Minibinder against an LprI family protein: what each mutation does at the interface

The surface this binder covers has two characters. One part is greasy, built from aromatic strand residues and the helix residues beside them. The other is more polar and charged, with lysines, arginines and amide side chains around a few exposed hydrophobic ones. The target is a lysozyme inhibitor LprI family protein from Gammaproteobacteria, and the sequence shown may be only one domain of it.

Every structure and every binding call below is computed; nothing here has been measured.

Target sequence: MKNLAFVFLMFTLSSVCCAEPYLYEDGAYKFKAENIDECYGLGTSSPILGVCQKYFRNLAKNKLDTSYNNLLSKLTRDKSELIAAQLKWEEFSNLQCQFEAKASEANSKPSKVYFEINNICMDNLRVVRAGYLDSIDTGCAGCVQ
Starting binder: DGYNGVSENMSKEERIETLEILIEILIDDIEEAEEILKNLQEKYEKEGTEQVEGEIRFTKAYINILEEYLERAIEMLEEVKK

Folding the sequences together gives this model.
């Protein structure tokens, strides 16, 4: 997994909301995408599409890991309840995304499209779950402990 | 963590079949990327530019990533078969 770090090191100190790092940059060879849909505009079956999709998959995974670990670190009494809820969420998400991806199976077997739909579904569910976890209040008498 | 689409809720047989298909897909993707690389190398011999040179390096890095994924999928298949 050694090459994923390339894309994030181009962030500058003088950046404002309009400074957009390249998703990939190696001298004159570089490209951008703001979201997964823009990946398809870069190319449909090229290494560029594969790298672009992997980038957003990693973003979704990192967003969820960050939100989950941040909430977990704030809890004293209720850590085990959050851990259990997240395990059940993982079970749910796997079943949901397999359900969505099965529609693409040829002859009842997984295909390249099966894995692609599964990945997109999981990435969407990860972003939604992360947002929900971020919304949970802490630090008050009626909040989770 | 594993690959999306291969998870604990699946039977041993389902996991094996899914991993075998994933491995076939990865092999096909590597072969396609190697053909792309060959075409870029031929283009570089005709019209060597910084852009084409960068595309070559990128394509090699992509092949390395796919080879790592393939190795991981094979490891997972071996573990499931135990």
């Amino acid at each position: 997994m050694k090459n994923l770090a390339f894309v994030f090191l181009m962030f500058t100190l003088s950046s404002v909301c309009c400074a957009e790092p390249y998703l990939y940059e190696d001298g004159a060879y570089k490209f951008k995408a703001e979201n997964i849909d823009e990946c398809y505009g870069l190319g449909t079956s090229s290494p560029i599409l594969g790298v672009c999709q992997k980038y957003f998959r990693n973003l979704a995974k990192n967003k969820l890991d960050t939100s989950y670990n941040n909430l977990l670190s704030k809890l004293t009494r209720d850590k085990s309840e959050l851990i259990a809820a997240q395990l059940k969420w993982e079970e749910f998400s796997n079943l949901q995304c397999q359900f969505e991806a099965k529609a693409s199976e040829a002859n009842s077997k997984p295909s390249k499209v099966y894995f692609e739909i599964n990945n997109i579904c999981m990435d969407n569910l990860r972003v939604v779950r992360a947002g929900y976890l971020d919304s949970i209040d802490t630090g008050c008498a009626g909040c989770v402990q | 963590d594993g690959y999306n689409g291969v998870s604990e809720n699946m039977s041993k047989e389902e996991r094996i079949e899914t991993l075998e298909i994933l491995i076939e897909i990865l092999i096909d993707d590597i072969e396609e990327a190697e053909e792309i690389l060959k075409n870029l190398q031929e283009k570089y011999e005709k019209e060597g530019t910084e852009q084409v040179e960068g595309e070559i390096r990128f394509t090699k890095a992509y092949i390395n990533i796919l080879e790592e994924y393939l190795e991981r999928a094979i490891e997972m298949l071996e573990e499931v078969k135990k």

The starting binder is a helical minibinder with a flexible N-terminal loop. In its model, the loop lies along the target's polar side, near K61, N94, Q98, N119 and R126. Helix 1 runs past the target's P110, K112 and F115. Helix 2 covers the greasy patch, where the binder's F58 meets the target's Y24, Y29, F31, P47, I48 and V51. Each variant below is made from the running best and compared with it, beginning with this design.

1. Should N9->H + I21->Y + A61->Q be adopted, the target is predicted to be held much more weakly, so the start remains the running best. In the loop, N9 rests on the target's L95 and hydrogen-bonds to Q98. On helix 1, I21 sits against the target's P110, while A61 on helix 2 has no steady contact. The model finds no trustworthy placement for the variant, so its new contacts can't be read. Tyrosine may be too bulky for isoleucine's spot, but the three mutations can't be separated.

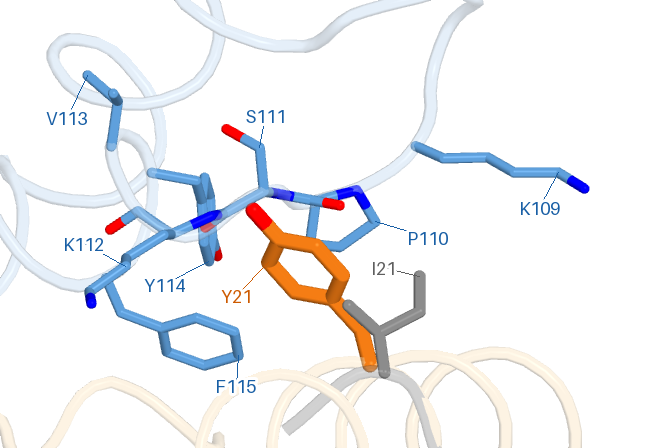
I21->Y laid onto the earlier design's pose, with the old side chain gray, the new one orange and the target's K109, P110, S111, K112, V113, Y114 and F115 blue. Here and below, any dashes link polar atoms that lie close in one sampled model; some don't hold up in repeat predictions, and the text doesn't count them.

2. Next to the running best, the E55->Q variant is predicted to bind the target much worse, and it is not kept. E55 is on helix 2, where it lies against the ring of the target's Y29. Glutamine is nearly the same size but carries no negative charge. Again the model settles on no reliable pose. E55 has no positively charged partner in the starting interface, so the contacts don't explain why so small a change costs so much.

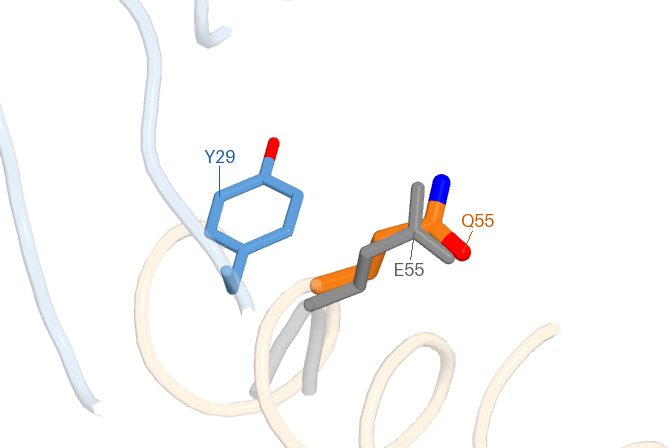
E55->Q laid onto the earlier design's pose, near the target's Y29.

3. Once S7->A + Y62->E + E68->N is introduced, the binder becomes a much weaker binder by prediction, and the running best is unchanged. S7, in the loop, touches the target's N94 and hydrogen-bonds to Q98. Y62, on helix 2, covers the target's P47. E68, further along that helix, has no steady contact. With no dependable pose, the loss can't be assigned to one mutation. One likely contributor is Y62->E, which swaps an aromatic ring for a charge beside a nonpolar proline.

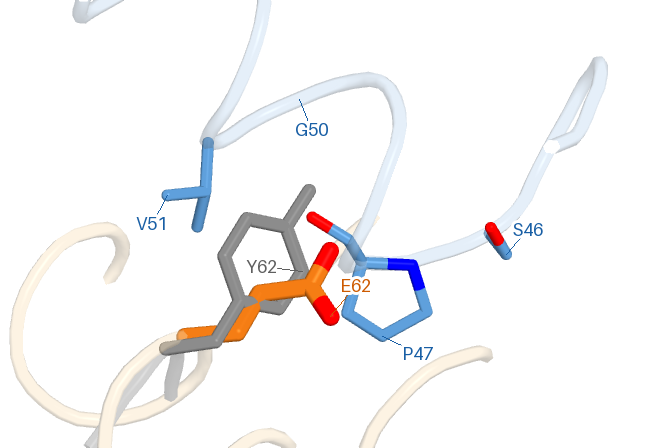
Y62->E laid onto the earlier design's pose, with the target's S46, P47, G50 and V51.

4. Where G5->E + T18->S + E50->R is made, this binder's affinity is predicted to slip a long way, so none of the three is carried forward. G5 is a loop residue whose backbone hydrogen-bonds to the target's Y114. T18, on helix 1, packs against the target's P110 and F115, and E50, at the helix 2 end of the interface, lies on A28. The variant has no pose worth reading. Serine lacks threonine's methyl group, which may thin the packing on F115, but the blame stays shared.

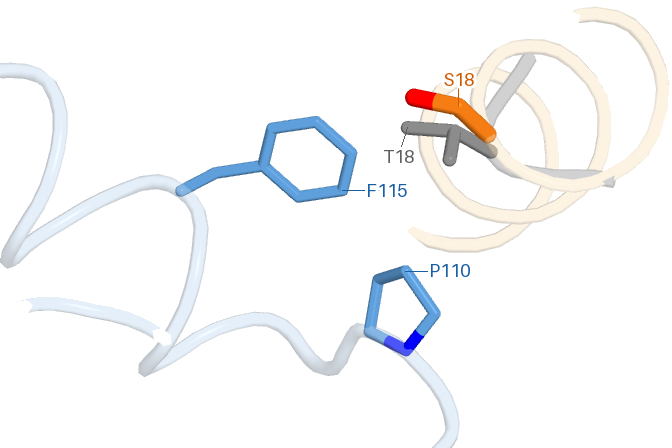
T18->S laid onto the earlier design's pose, with the target's P110 and F115.

5. The interface with the target after D29->S is predicted to be about as stable as before, and the running best keeps its aspartate. D29 is on helix 1 and forms a salt bridge with the target's K112. Serine has no charge to offer, and in the model it makes no steady contact at all. A visible salt bridge disappears at almost no predicted cost, which suggests this one contributes little to binding.

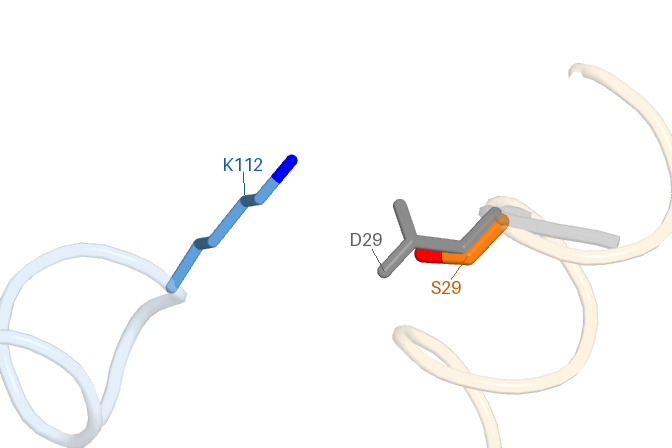
D29->S beside the target's K112.

6. Should N4->D + E32->H + A33->G be adopted, the target is predicted to be held more tightly, and all three become part of the running best. N4, in the loop, hydrogen-bonds to the target's N119 and R126 and rests on M122. As aspartate it stays on M122 and forms salt bridges with the target's R57 and R126, although the target's D123, also negative, is close by. On helix 1, H32 merely grazes the target's S46 and G33 touches nothing steadily. A negative charge between two arginines is a sensible source of the gain, but no variant tests it alone.

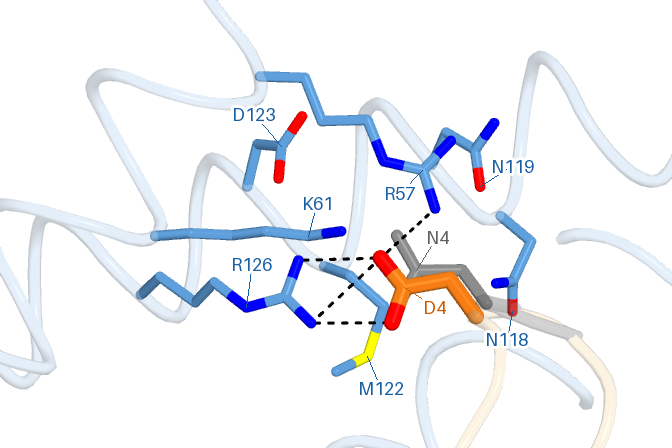
N4->D with the target's R57, K61, N118, N119, M122, D123 and R126.

7. Next to the running best, the F58->L variant is predicted to bind the target better, so L58 is carried forward. This helix 2 residue sits in the middle of the greasy patch. Leucine touches the same target residues as phenylalanine did: Y24, Y29, F31, P47, I48 and V51. Elsewhere, the backbone of the binder's G2 gains hydrogen bonds to the target's R57 and K61, and Y3 now packs on F115, while D4 loses its packing on R57. Perhaps the smaller side chain is less crowded here while staying just as nonpolar.

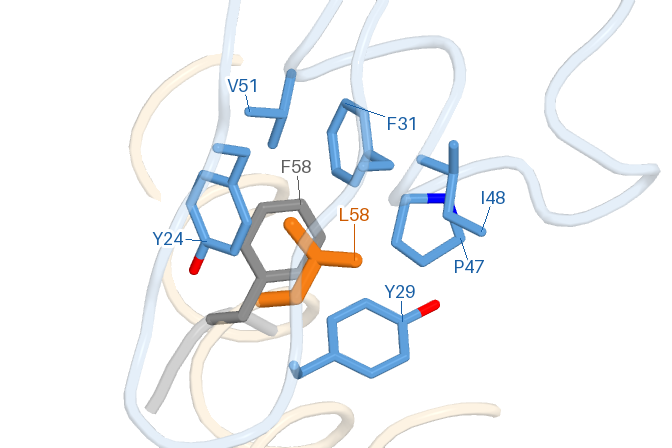
F58->L with the target's Y24, Y29, F31, P47, I48 and V51.

8. Once D1->E + G5->N + Y62->L is introduced, the binder is predicted to become a much weaker one, and the running best stands. D1 at the loop's tip only brushes the target's K61, and E1 doesn't reach it. N5 loses the backbone hydrogen bond that G5 makes to the target's Y114. L62 keeps P47 and G50 but drops S46. The whole binder also shifts, and the new loop contacts of G2 and Y3 vanish. Losing the tyrosine ring may matter, but this variant can't single it out.

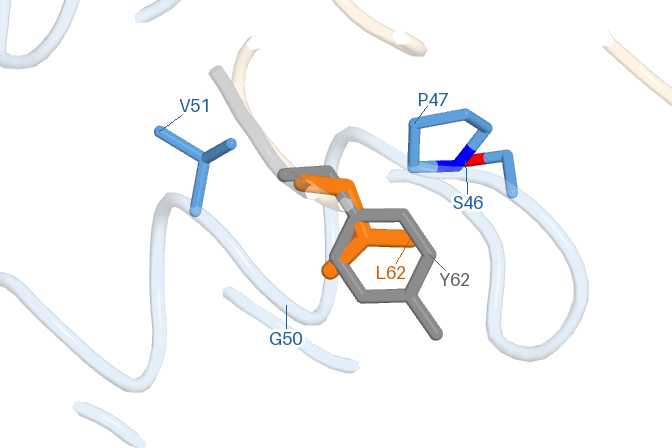
Y62->L, from the combined variant, with the target's S46, P47, G50 and V51.

9. Where Y62->A is made, this binder's affinity is predicted to slip, so tyrosine stays. Here the helix 2 position is tested alone. Y62 covers the target's S46, P47 and G50, whereas alanine reaches only P47. The neighboring L58 also loses its contact with F31. A new salt bridge between the binder's E68 and the target's K54 doesn't make up for this. The simplest reading is that a large side chain has been removed from a place where it was covering the target.

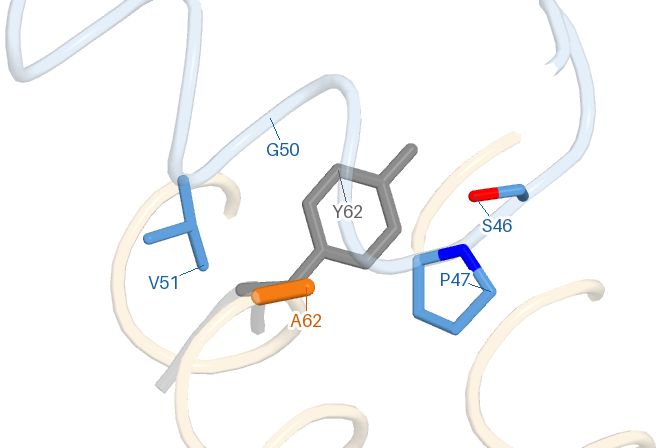
Y62->A with the target's S46, P47, G50 and V51.

10. The interface with the target after Y62->L is plausibly much less stable, according to the prediction, and the mutation is not kept. Leucine holds on to P47 and G50 and loses S46, and L58 again lets go of F31. So this mutation is damaging without the company it had in variant 8. Leucine is nonpolar, so greasiness alone seems not to be enough here, and the aromatic ring is probably what counts. Why leucine fares worse than the smaller alanine is not explained by the contacts.

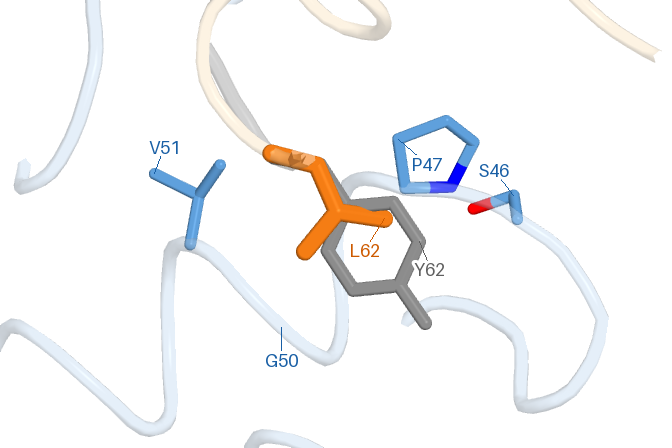
Y62->L on its own, with the target's S46, P47, G50 and V51.

11. Should V6->A be adopted, the target is predicted to be held much more weakly, so V6 remains. This loop residue only grazes the target's Q98, and alanine doesn't touch the target steadily. The binder shifts in its pose, and N9 loses its hydrogen bond to Q98. V6's own contact is too slight to account for such a large drop. Its bulk may instead help hold the loop in shape, though the contacts can't confirm that.

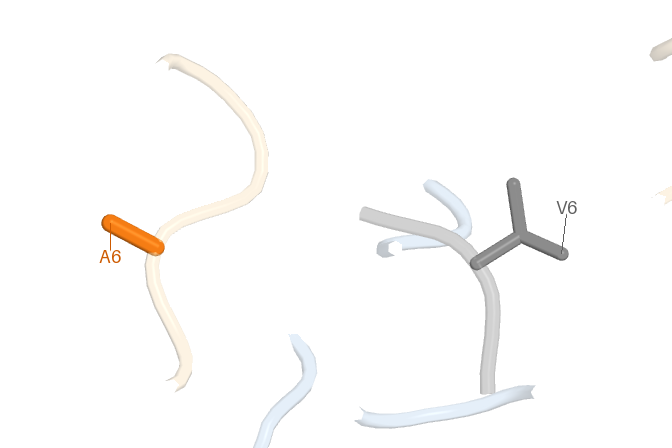
V6->A, with the old binder laid onto the new pose; no target residue is close enough to be drawn.

12. Next to the running best, the G5->Q variant is predicted to bind the target worse, and glycine is retained. G5's backbone hydrogen bond to the target's Y114 disappears, and Q5 finds no steady contact to replace it. On helix 1, the binder's E17 picks up a salt bridge with the target's K109, which isn't enough to compensate. Glycine has no side chain, so anything larger may keep the loop's backbone from coming close. The earlier combinations with E5 and N5 fit that reading.

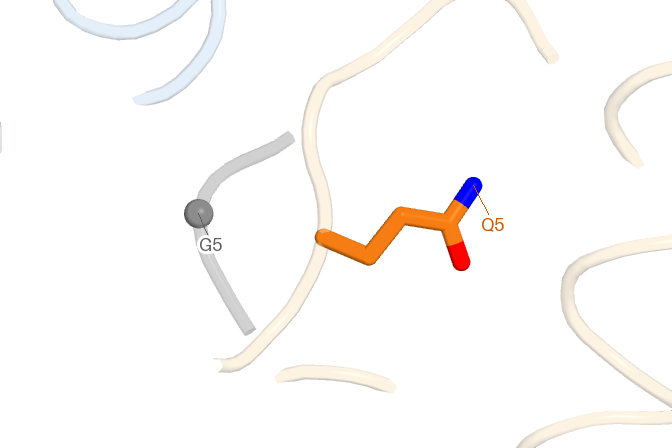
G5->Q, with the old binder laid onto the new pose; no target residue is close enough to be drawn.

13. Once M76->R is introduced, the binder is predicted to become a tighter binder, and R76 joins the running best. Position 76 is near the end of helix 2 and has no steady contact with the target before or after. The differences appear in the loop instead. The backbones of D1 and G2 now hydrogen-bond to the target's R126 and N118, and Y3 packs on the target's R57. In exchange, G2 gives up its bonds to R57 and K61, and Y3 leaves F115. Nothing in these contacts shows how a distant arginine would bring this about.

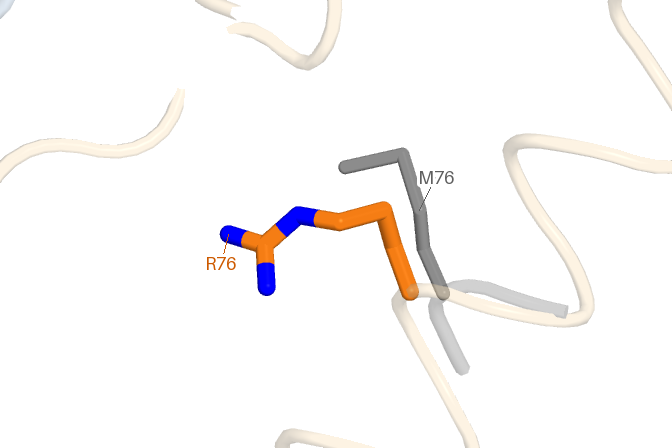
M76->R on helix 2; no target residue is close enough to be drawn.

14. Where S7->I + E8->R + R57->H is made, this binder's affinity is predicted to slip, and all three are dropped. S7 touches the target's N94, L95 and Q98 and hydrogen-bonds to Q98; I7 has no steady contact. E8 sits uncomfortably near the target's E91, also negative, yet R8 packs on N94 rather than pairing with it. The binder's R57 trades its salt bridge with the target's D26 for a hydrogen bond from histidine. The loop contacts of D1 and G2 are lost too. Isoleucine can't replace serine's hydroxyl, a plausible part of the loss, but the mutations aren't separated.

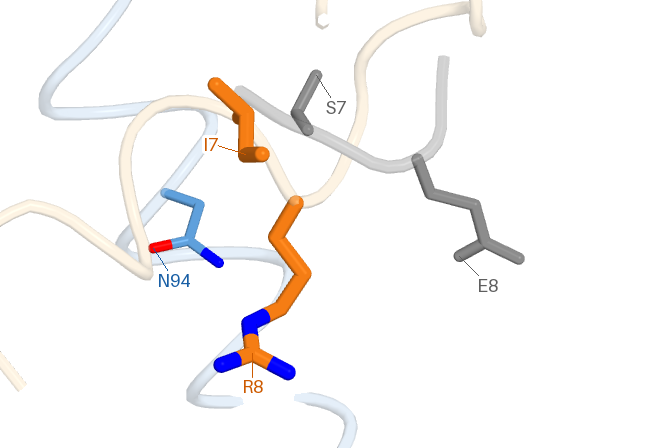
S7->I and E8->R, with the old binder laid onto the new pose, near the target's N94.

15. The interface with the target after G54->R is plausibly about as stable as before, by prediction, so the running best keeps G54. This helix 2 glycine just skims the target's D26 and Y29. The arginine side chain packs on both and hydrogen-bonds to the backbone of D26. Meanwhile, E55 comes away from Y29, and the binder's R57 no longer packs on D26. The new contacts probably just offset those lost next door.

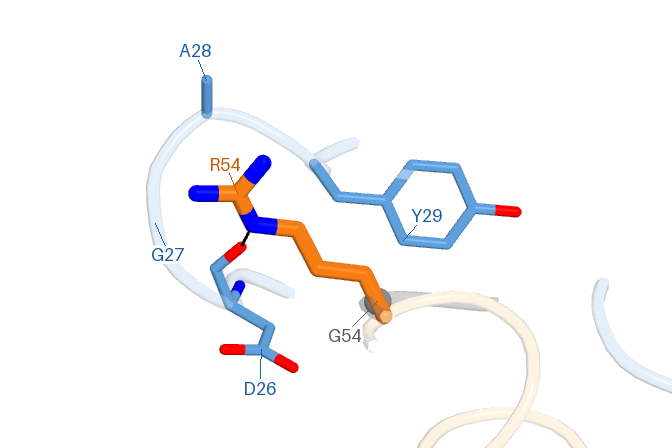
G54->R with the target's D26, G27, A28 and Y29.

16. Should I25->L be adopted, the target is predicted to be held about equally tightly, and isoleucine stays in the running best. On helix 1, both side chains pack on the target's K112 and F115. The only other change is that the binder's E17 comes to rest on K109. Leucine and isoleucine are the same size and equally nonpolar, so it is reasonable that this spot accepts either.

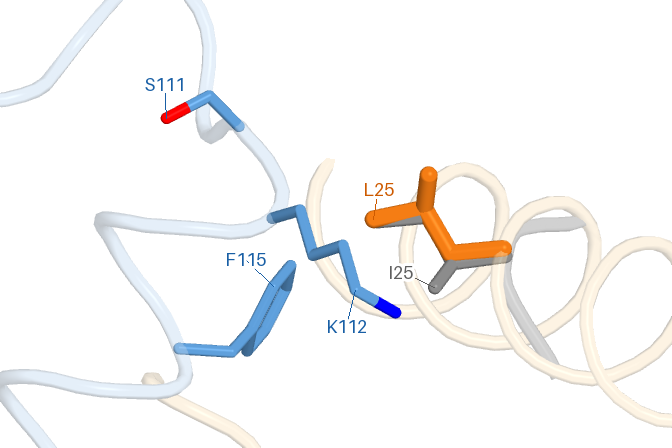
I25->L with the target's S111, K112 and F115.

17. Next to the running best, the L58->H variant is predicted to bind the target much worse, and L58 stays. In the middle of the greasy patch, L58 packs on the target's Y24, Y29, P47, I48 and V51. Histidine gains a hydrogen bond to Y24 but packs only on Y24 and I48. Around it, I36 loses P47, Y62 loses S46, and the binder's R57 stops packing on D26. A polar ring is probably a poor match for such nonpolar surroundings, and one hydrogen bond doesn't repay the lost packing.

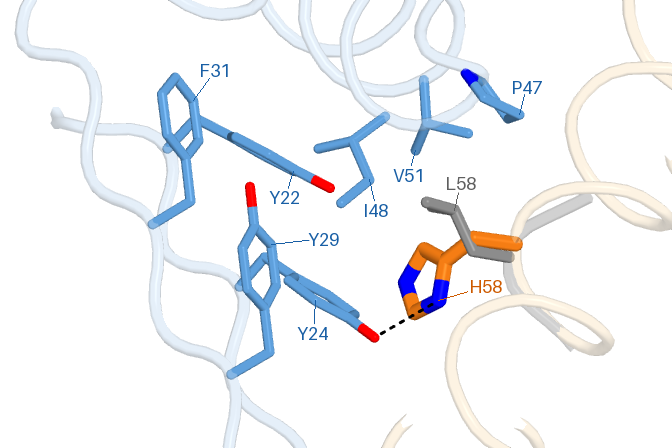
L58->H with the target's Y22, Y24, Y29, F31, P47, I48 and V51.

The overall best is therefore the M76->R variant, which carries N4->D + E32->H + A33->G + F58->L + M76->R relative to the start. It is predicted to bind far better than the starting binder.

Final binder: DGYDGVSENMSKEERIETLEILIEILIDDIEHGEEILKNLQEKYEKEGTEQVEGEIRLTKAYINILEEYLERAIERLEEVKK

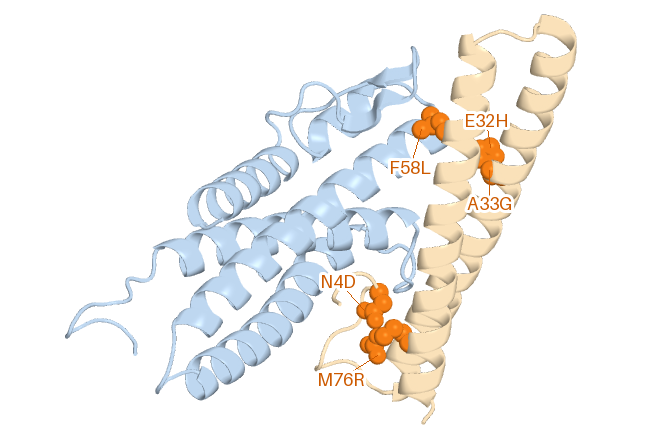
The whole final complex, target pale blue and binder pale orange, with the side chains that differ from the start as orange spheres.

So what does this target want from a binder? The predictions favor a compact nonpolar side chain at position 58, against the target's Y24, Y29, P47, I48 and V51. Leucine does better than phenylalanine there, and histidine does much worse. At position 62, beside S46, P47 and G50, they favor tyrosine: alanine and leucine both lose on their own, and glutamate loses in a combination.

In the loop, they favor glycine at position 5, where the backbone meets Y114. Glutamine loses alone, and glutamate and asparagine lose in company. Valine at 6 and glutamate at 55 are also best left alone, though their contacts don't say why. Serine at 7 looks useful for its hydrogen bond to Q98, but alanine and isoleucine were tried there only alongside other mutations.

Near the target's R57 and R126, a negative charge at position 4 is reasonable but unproven. It arrived with two other mutations, and in the final model Y3, not D4, makes the main contacts there. The gain from arginine at 76 is predicted but unexplained.

Helix 1 is more forgiving: position 25 accepts isoleucine or leucine, and the salt bridge from D29 to K112 seems dispensable. What to avoid is polarity in the greasy patch, a side chain at position 5, and the assumption that an added hydrogen bond or salt bridge will pay for lost packing.